Biochemist: The target is PTS lactose/cellobiose transporter subunit IIA: MDETKYSGAFQIIMNAGNSKSAALMAIEAAKDGDFAEADERLREAETEMRAAHQAQIDMIQQEAAGNSVDVNIILVHAQDHLTMAILAKDLAEQFVELYRQMSEMKQQMKQGNDTN

The starting minibinder is: SILETLQIEIAETKRLIKRTKALLKMWIAAGKDSKFSKMFIKHLKQTIKDLKKELKFGKSIEKFVKQLIANQ

Predicted starting complex, target first:
Amino acid sequence: MDETKYSGAFQIIMNAGNSKSAALMAIEAAKDGDFAEADERLREAETEMRAAHQAQIDMIQQEAAGNSVDVNIILVHAQDHLTMAILAKDLAEQFVELYRQMSEMKQQMKQGNDTN
Amino acid sequence: SILETLQIEIAETKRLIKRTKALLKMWIAAGKDSKFSKMFIKHLKQTIKDLKKELKFGKSIEKFVKQLIANQ
């Protein structure tokens, strides 16, 4: 397999992609009011993010002896996928919290009719 | 605040578009002629398209949040 030298970088891309997908699912679950699912999807995003970071560490250790230009290009791209997943997870956390606060405000408005 | 977070995410998305375009240019300049190289070029181009879509979405949400704040 001529592409085996890239396998570590593809592991990063795969785990980052899974993390991003889970983050997007968390936003959709929160939009639908399913905060238990939203929280589970955020935990999945965190688990996949940690796996992506471990694959990154493994690649750094393998590269102590220097890398060819093509491995460096693919590794930088894999790091950019990791950045994309981090951005998606940060945004998902903000939207889940926003939707949760909106849900709580709707409940308080129902109870607000009983205030003195 | 969520507006500050959105603005940071928008700025980062713009930077990643520029980086991915640069990586695509560098990969093409390396002149690799293989099935894998053609697949990777296609992947980088798709990544740029996805990031542009995310940037457009992020800017639309930023506009909405700014309008909510202005109406208070």
């Amino acid at each position: 397999m001529d592409e085996t030298k890239y396998s570590g970088a593809f592991q990063i891309i795969m785990n980052a992609g899974n993390s991003k997908s889970a983050a997007l699912m968390a936003i959709e679950a929160a939009k639908d009011g399913d905060f238990a699912e939203a929280d589970e999807r955020l935990r999945e995003a965190e688990t996949e993010m940690r796996a992506a970071h471990q694959a990154q560490i493994d690649m750094i250790q393998q590269e102590a002896a220097g890398n060819s230009v093509d491995v460096n290009i693919i590794l930088v791209h894999a790091q950019d996928h990791l950045t994309m997943a981090i951005l998606a997870k940060d945004l998902a956390e903000q939207f889940v919290e926003l939707y949760r606060q909106m849900s709580e405000m709707k409940q308080q408005m129902k109870q607000g009719n009983d205030t003195n | 605040s969520i507006l500050e977070t959105l603005q940071i995410e928008i700025a980062e998305t713009k930077r990643l578009i520029k980086r991915t375009k640069a990586l695509l240019k560098m990969w093409i300049a390396a002149g690799k002629d293989s099935k894998f190289s053609k697949m990777f070029i296609k992947h980088l181009k798709q990544t740029i398209k996805d990031l542009k879509k995310e940037l457009k979405f992020g800017k639309s949400i930023e506009k909405f949040v700014k309008q909510l704040i202005a109406n208070q």

Structural biologist: All structures and outcomes here are computed from predicted interfaces, not measured.

Biochemist: How does leucine in place of the binder's Phe36 compare with the starting design?

Structural biologist: It probably underperforms. Phe36, on helix 2, rests against the target's Glu3, Tyr6, Phe10 and Ile74. The variant can't be placed reliably on the target, so its contacts offer no explanation. Phe36 stays.

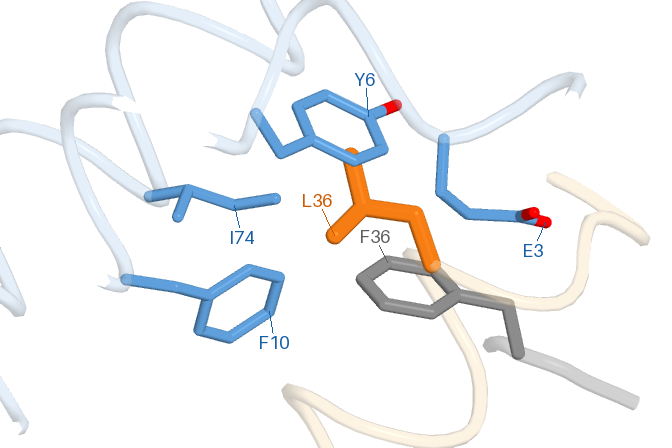
Leucine (orange) in place of Phe36 (gray), overlaid on the earlier design's pose, with target Glu3, Tyr6, Phe10 and Ile74 (blue). Only one of the repeated predictions is pictured each time, with dashes for its possible hydrogen bonds; the text counts only contacts that most of the models share.

Biochemist: If I skip phenylalanine in place of Glu9, am I missing a better binder?

Structural biologist: Yes, predicted binding is far better. On helix 1, Glu9 touches the target's Leu87 and sits near the like charge of Asp90. Phenylalanine reaches target Met84, Leu87, Ala88 and Leu91, probably covering a hydrophobic patch while removing repulsion. This becomes the running best.

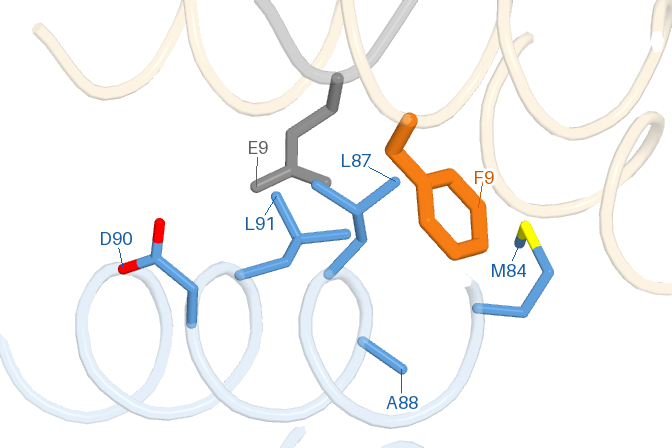
Phenylalanine in place of Glu9, with target Met84, Leu87, Ala88, Asp90 and Leu91.

Biochemist: Before I order aspartate in place of Glu54, does it hurt binding?

Structural biologist: No, it's predicted to help, and it carries forward. The shorter acid on helix 2 keeps the salt bridge to target Lys20 but leaves target Leu24. Those contacts don't explain the gain.

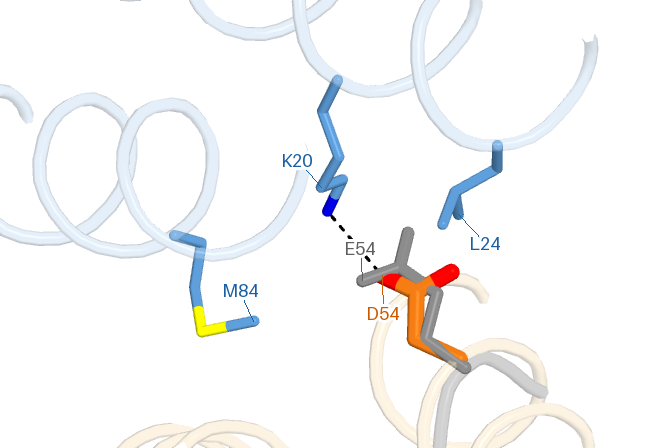
Aspartate in place of Glu54, with target Lys20, Leu24 and Met84.

Biochemist: Any binding penalty from isoleucine in place of Trp27?

Structural biologist: Yes, a predicted penalty. Trp27 reaches from helix 1 to target Ile74, whereas isoleucine makes no lasting contact, presumably being too short. Binder Ile8 also loses target Leu87. Tryptophan stays.

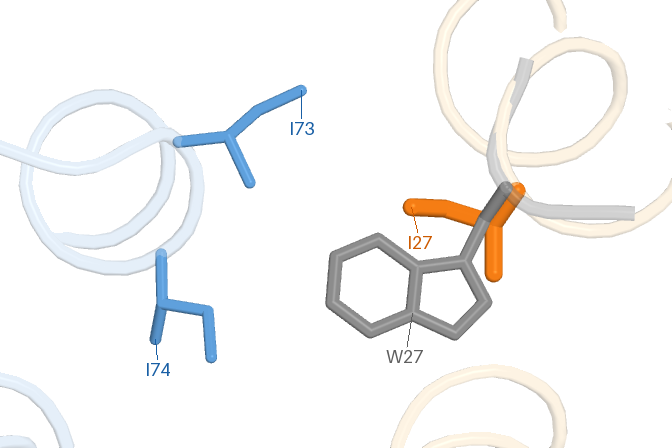
Isoleucine in place of Trp27, with target Ile73 and Ile74.

Biochemist: How does leucine in place of Phe9 compare with the running best?

Structural biologist: It probably underperforms by a wide margin. Leucine keeps target Met84 and Leu87 but misses Ala88 and Leu91, and binder Ile2 loses target Leu98. Being hydrophobic is apparently insufficient without the ring's breadth to span the patch. Phe9 stays.

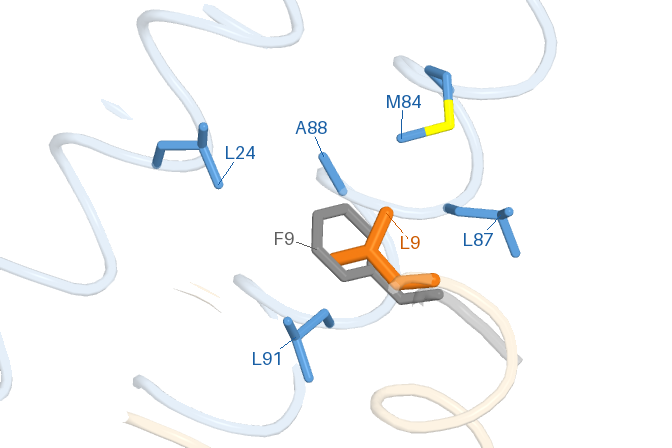
Leucine in place of Phe9, with target Met84, Leu87, Ala88 and Leu91.

Biochemist: Would dropping leucine in place of Ile61 mean missing a better binder?

Structural biologist: Yes, keep it; it's predicted to bind better. This helix 2 residue retains target Phe95 and adds target Ile27. The two side chains are the same size, so moving the branch outward probably improves the fit. This is the new running best.

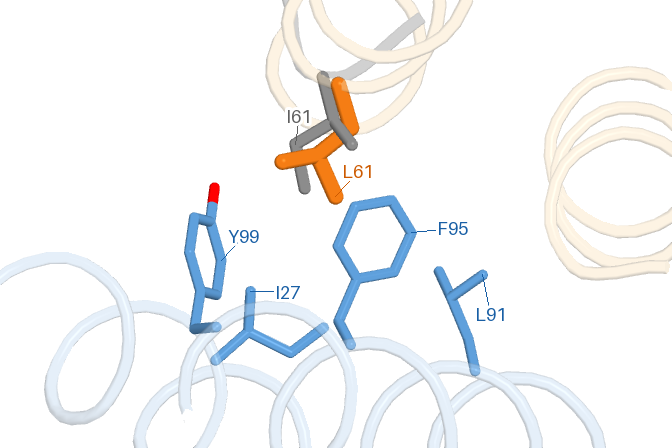
Leucine in place of Ile61, with target Ile27, Leu91, Phe95 and Tyr99.

Biochemist: Before ordering arginine in place of Ile8, should I expect binding to suffer?

Structural biologist: No, it's computed as essentially neutral. Either residue leans from helix 1 on target Leu87, arginine perhaps using its hydrocarbon stem. Some contacts elsewhere lapse, including binder His43's hydrogen bond to target His81, without evident cost. Ile8 stays.

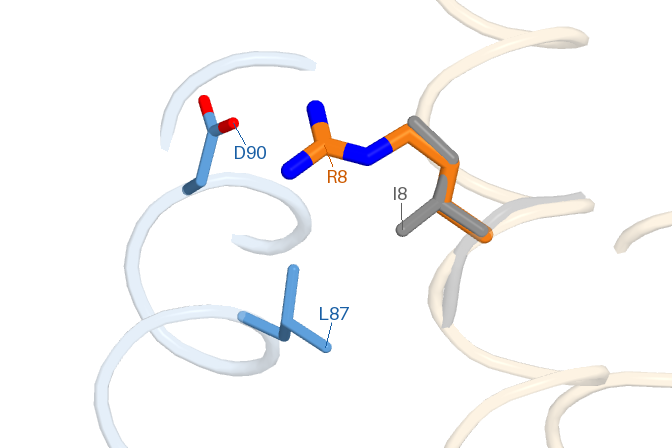
Arginine in place of Ile8, with target Leu87 and Asp90.

Biochemist: Any penalty from asparagine in place of Asp50?

Structural biologist: None predicted, and no bonus either. Neither residue consistently meets the target from this helix 2 position, which may be why removing the charge matters little. Asp50 stays.

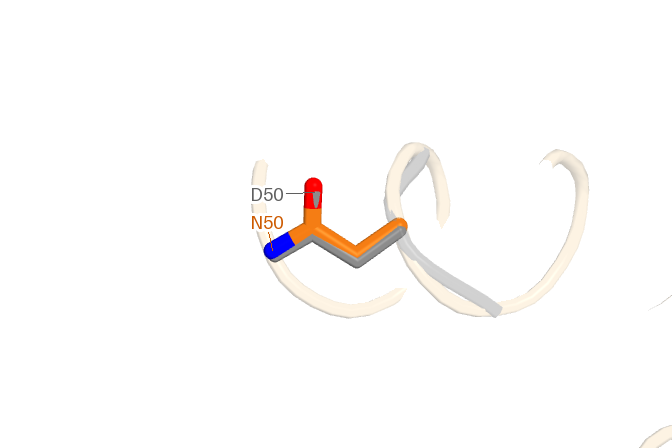
Asparagine in place of Asp50, with no target residue near enough to show.

Biochemist: Evaluate tyrosine in place of Phe40 against the running best.

Structural biologist: It probably underperforms. Both rings, on helix 2, lie against target Phe10, Ile74 and His77. Binder Phe36 gains target Met1, while binder Thr5 loses its packing against target Gln94. The added hydroxyl may be costly to bury, though the contacts don't establish that. Phe40 stays.

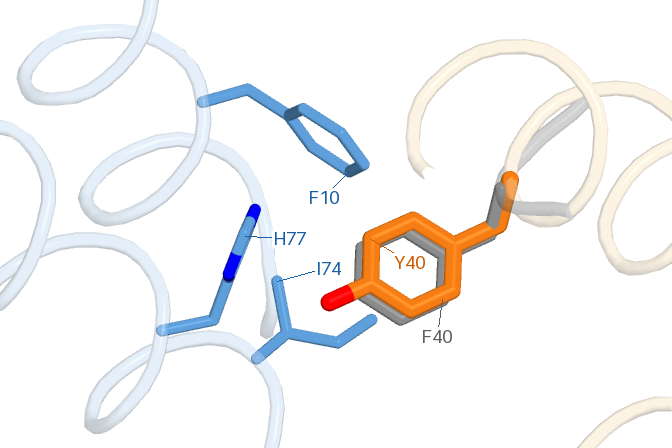
Tyrosine in place of Phe40, with target Phe10, Ile74 and His77.

Biochemist: This step combines threonine in place of Leu6, lysine in place of Arg19 and aspartate in place of Lys32. Would skipping it cost me a better binder?

Structural biologist: Yes, modelled binding improves, and all three carry forward. On helix 1, Thr6 only grazes target Leu91 and Phe95, where leucine makes fuller contact, and Lys19 preserves the salt bridge to target Asp80. Loop residue 32 has no stable partner either way. Binder Leu61 gains target Leu91, but no single mutation can take the credit.

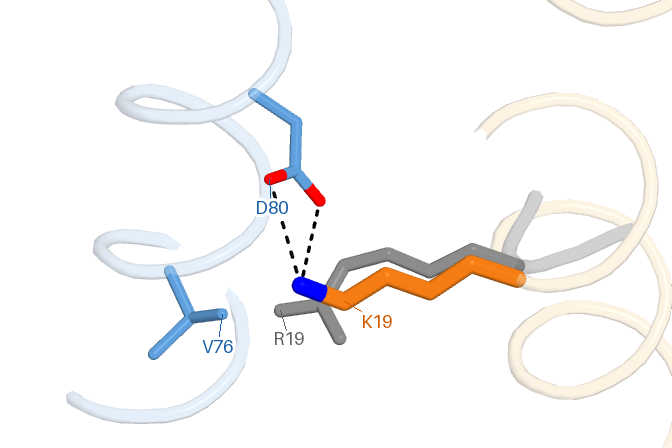
Lysine in place of Arg19, with target Val76 and Asp80.

Biochemist: Before I order glutamate in place of Thr5, histidine in place of Leu16 and tyrosine in place of Asp54 together, do they hurt?

Structural biologist: Yes, predicted binding suffers. On helix 1, Glu5 loses threonine's hydrogen bond to target Gln94 and its contacts with Asp90 and Leu91. Tyr54 touches target Lys20 and Leu24 but forfeits the salt bridge. His16 adds target Thr83 and a hydrogen bond to Asp80's backbone. The losses may outweigh those gains, though the mutations can't be judged separately. None is kept.

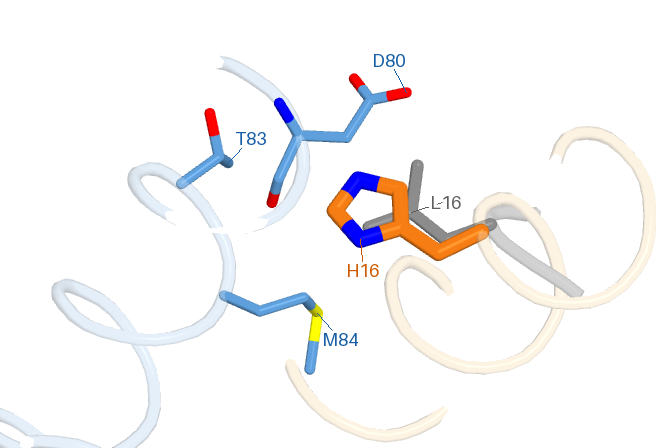
Histidine in place of Leu16, with target Asp80, Thr83 and Met84.

Biochemist: Any penalty from combining valine in place of Leu16, asparagine in place of Asp50 and leucine in place of Phe57?

Structural biologist: None expected, nor any bonus. Val16 still meets target Asp80 and Met84, and Asn50 has no steady partner. On helix 2, Leu57 keeps target Leu24 but loses Ile27 and Glu28. Binder Thr6 and Asp54 settle against target Leu91 and Leu24, respectively, perhaps compensating. The running best stands.

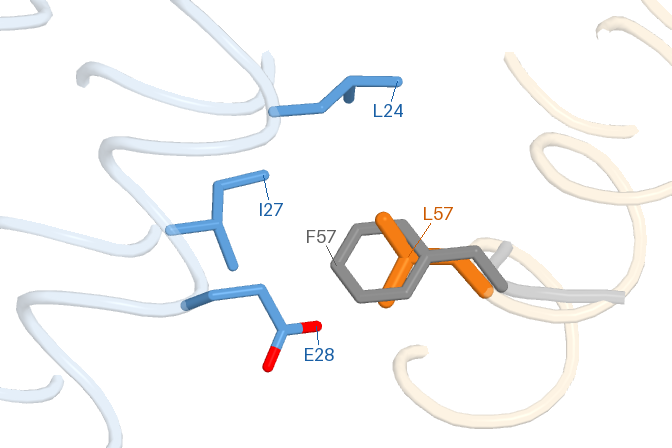
Leucine in place of Phe57, with target Leu24, Ile27 and Glu28.

Biochemist: How does serine in place of Phe36 compare?

Structural biologist: It probably matches the running best, which stays unchanged. Serine retains target Tyr6 while losing Glu3, Phe10 and Ile74, so the ring seems dispensable here. The contacts don't explain why leucine fares worse, though that mutation sits in the starting design.

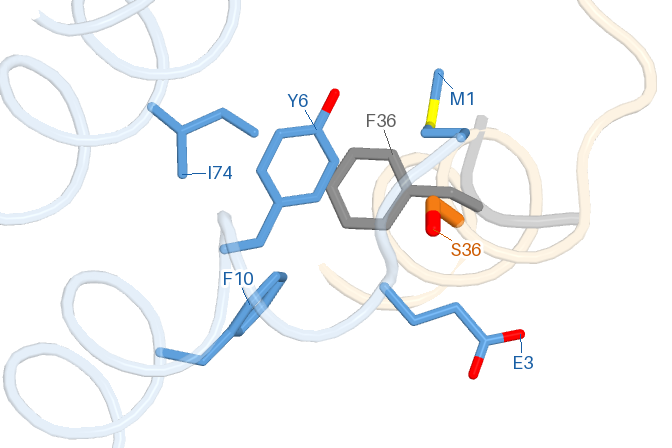
Serine in place of Phe36, with target Glu3, Tyr6, Phe10 and Ile74.

Biochemist: Would I miss a better binder by dropping the step with tryptophan in place of Leu51, tryptophan in place of Leu61 and valine in place of Phe64?

Structural biologist: No, predicted binding is about the same. Along helix 2, Leu51 only brushes the target, whereas Trp51 meets its Asp80, His81 and Met84. Trp61 adds target Leu24 and a hydrogen bond to Glu28. However, Val64 loses target Met102 and nearly leaves Tyr99, and binder Phe57 loses target Leu24 and Ile27. Gains and losses may cancel, and nothing carries forward.

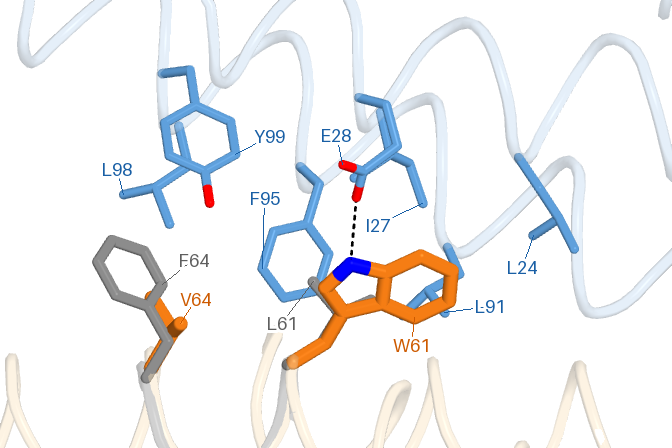
Tryptophan in place of Leu61 and valine in place of Phe64, with target Leu24, Ile27, Glu28, Phe95 and Tyr99.

Biochemist: Before I order tryptophan in place of Phe36, does it hurt?

Structural biologist: No, it's predicted to be neutral. The larger ring keeps target Glu3, Tyr6 and Phe10 but loses Ile74, while binder Met26 and His43 gain target Ile73 and Phe10, respectively. Extra bulk apparently buys nothing, and Phe36 stays.

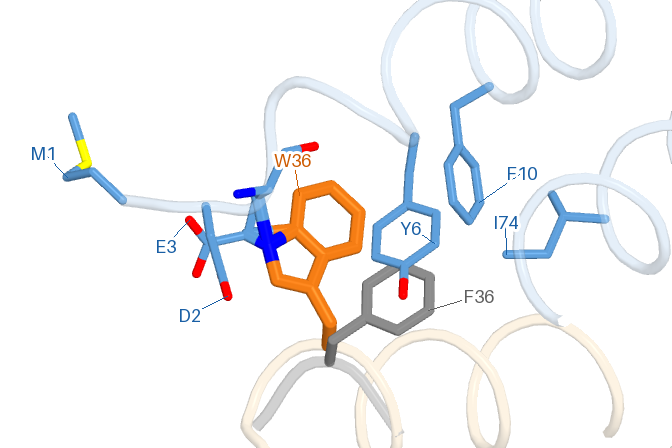
Tryptophan in place of Phe36, with target Glu3, Tyr6, Phe10 and Ile74.

Biochemist: Any penalty from phenylalanine in place of Ile2, proline in place of Asp54 and tyrosine in place of Phe64 together?

Structural biologist: Yes, a large predicted penalty. On helix 1, Phe2 keeps isoleucine's target partners Gln94, Phe95 and Leu98. Tyr64 retains target Tyr99 but loses Met102. Pro54 trades the salt bridge with target Lys20 for contact with Leu24. Lacking a backbone amide hydrogen, proline may also disrupt helix 2, but this step doesn't isolate it. None is kept.

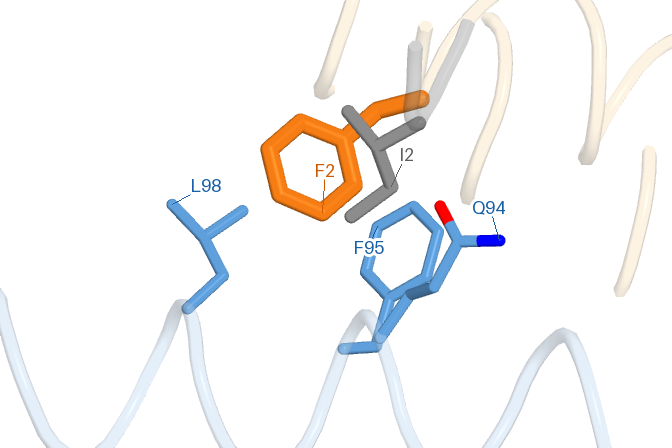
Phenylalanine in place of Ile2, with target Gln94, Phe95 and Leu98.

Biochemist: Evaluate serine in place of Thr20.

Structural biologist: It probably matches the running best. Both residues only skim target His77 from helix 1, so threonine's methyl group seems to contribute little. Thr20 stays.

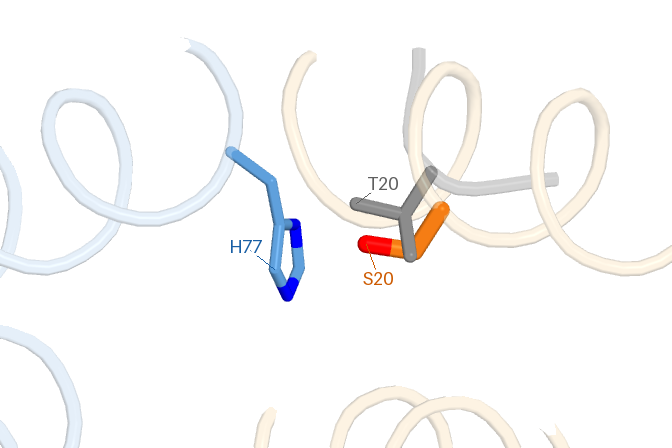
Serine in place of Thr20, with target His77.

Biochemist: If I leave out asparagine in place of Thr13, am I missing a better binder?

Structural biologist: No, it's expected to bind about equally well. Either small polar residue on helix 1 scarcely reaches target Met84, so the interface probably changes little. Thr13 stays.

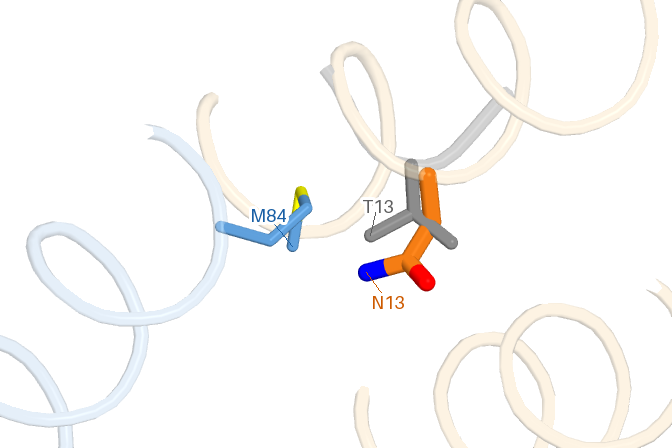
Asparagine in place of Thr13, with target Met84.

Biochemist: Which design is best overall?

Structural biologist: The one carrying Thr6, Phe9, Lys19, Asp32, Asp54 and Leu61. Its interface is confidently modelled, and it's predicted to bind far better than the start: SILETTQIFIAETKRLIKKTKALLKMWIAAGDDSKFSKMFIKHLKQTIKDLKKDLKFGKSLEKFVKQLIANQ

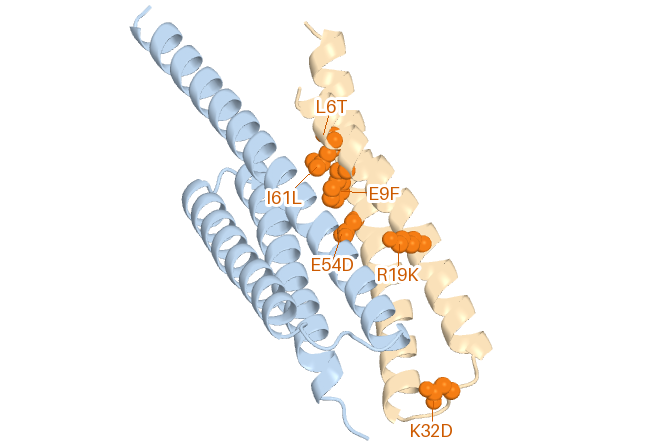
The final complex, with the target pale blue, the binder pale orange and side chains differing from the start as orange spheres.

Biochemist: What does this target want from a binder?

Structural biologist: The predictions favor well-fitted hydrophobic side chains, above all the broad ring of binder Phe9 across target Met84, Leu87, Ala88 and Leu91. They also favor Trp27 reaching target Ile73 and Ile74, Phe40 against target Phe10, Ile74 and His77, and Leu61 among target Ile27, Leu91 and Phe95. The preferred design adds polar pairings: a short acid at 54 for target Lys20, a positive charge at 19 for target Asp80, and hydrogen bonds from Thr5 and His43 to target Gln94 and His77.

Binder positions 8, 13, 20 and 50 appear tolerant of the mutations tried, while 36 gives mixed results, and extra contacts alone don't ensure a gain. The predictions favor avoiding smaller aliphatic residues at 9 and 27, a hydroxyl on the ring at 40 and, less certainly, proline or loss of the acid at 54.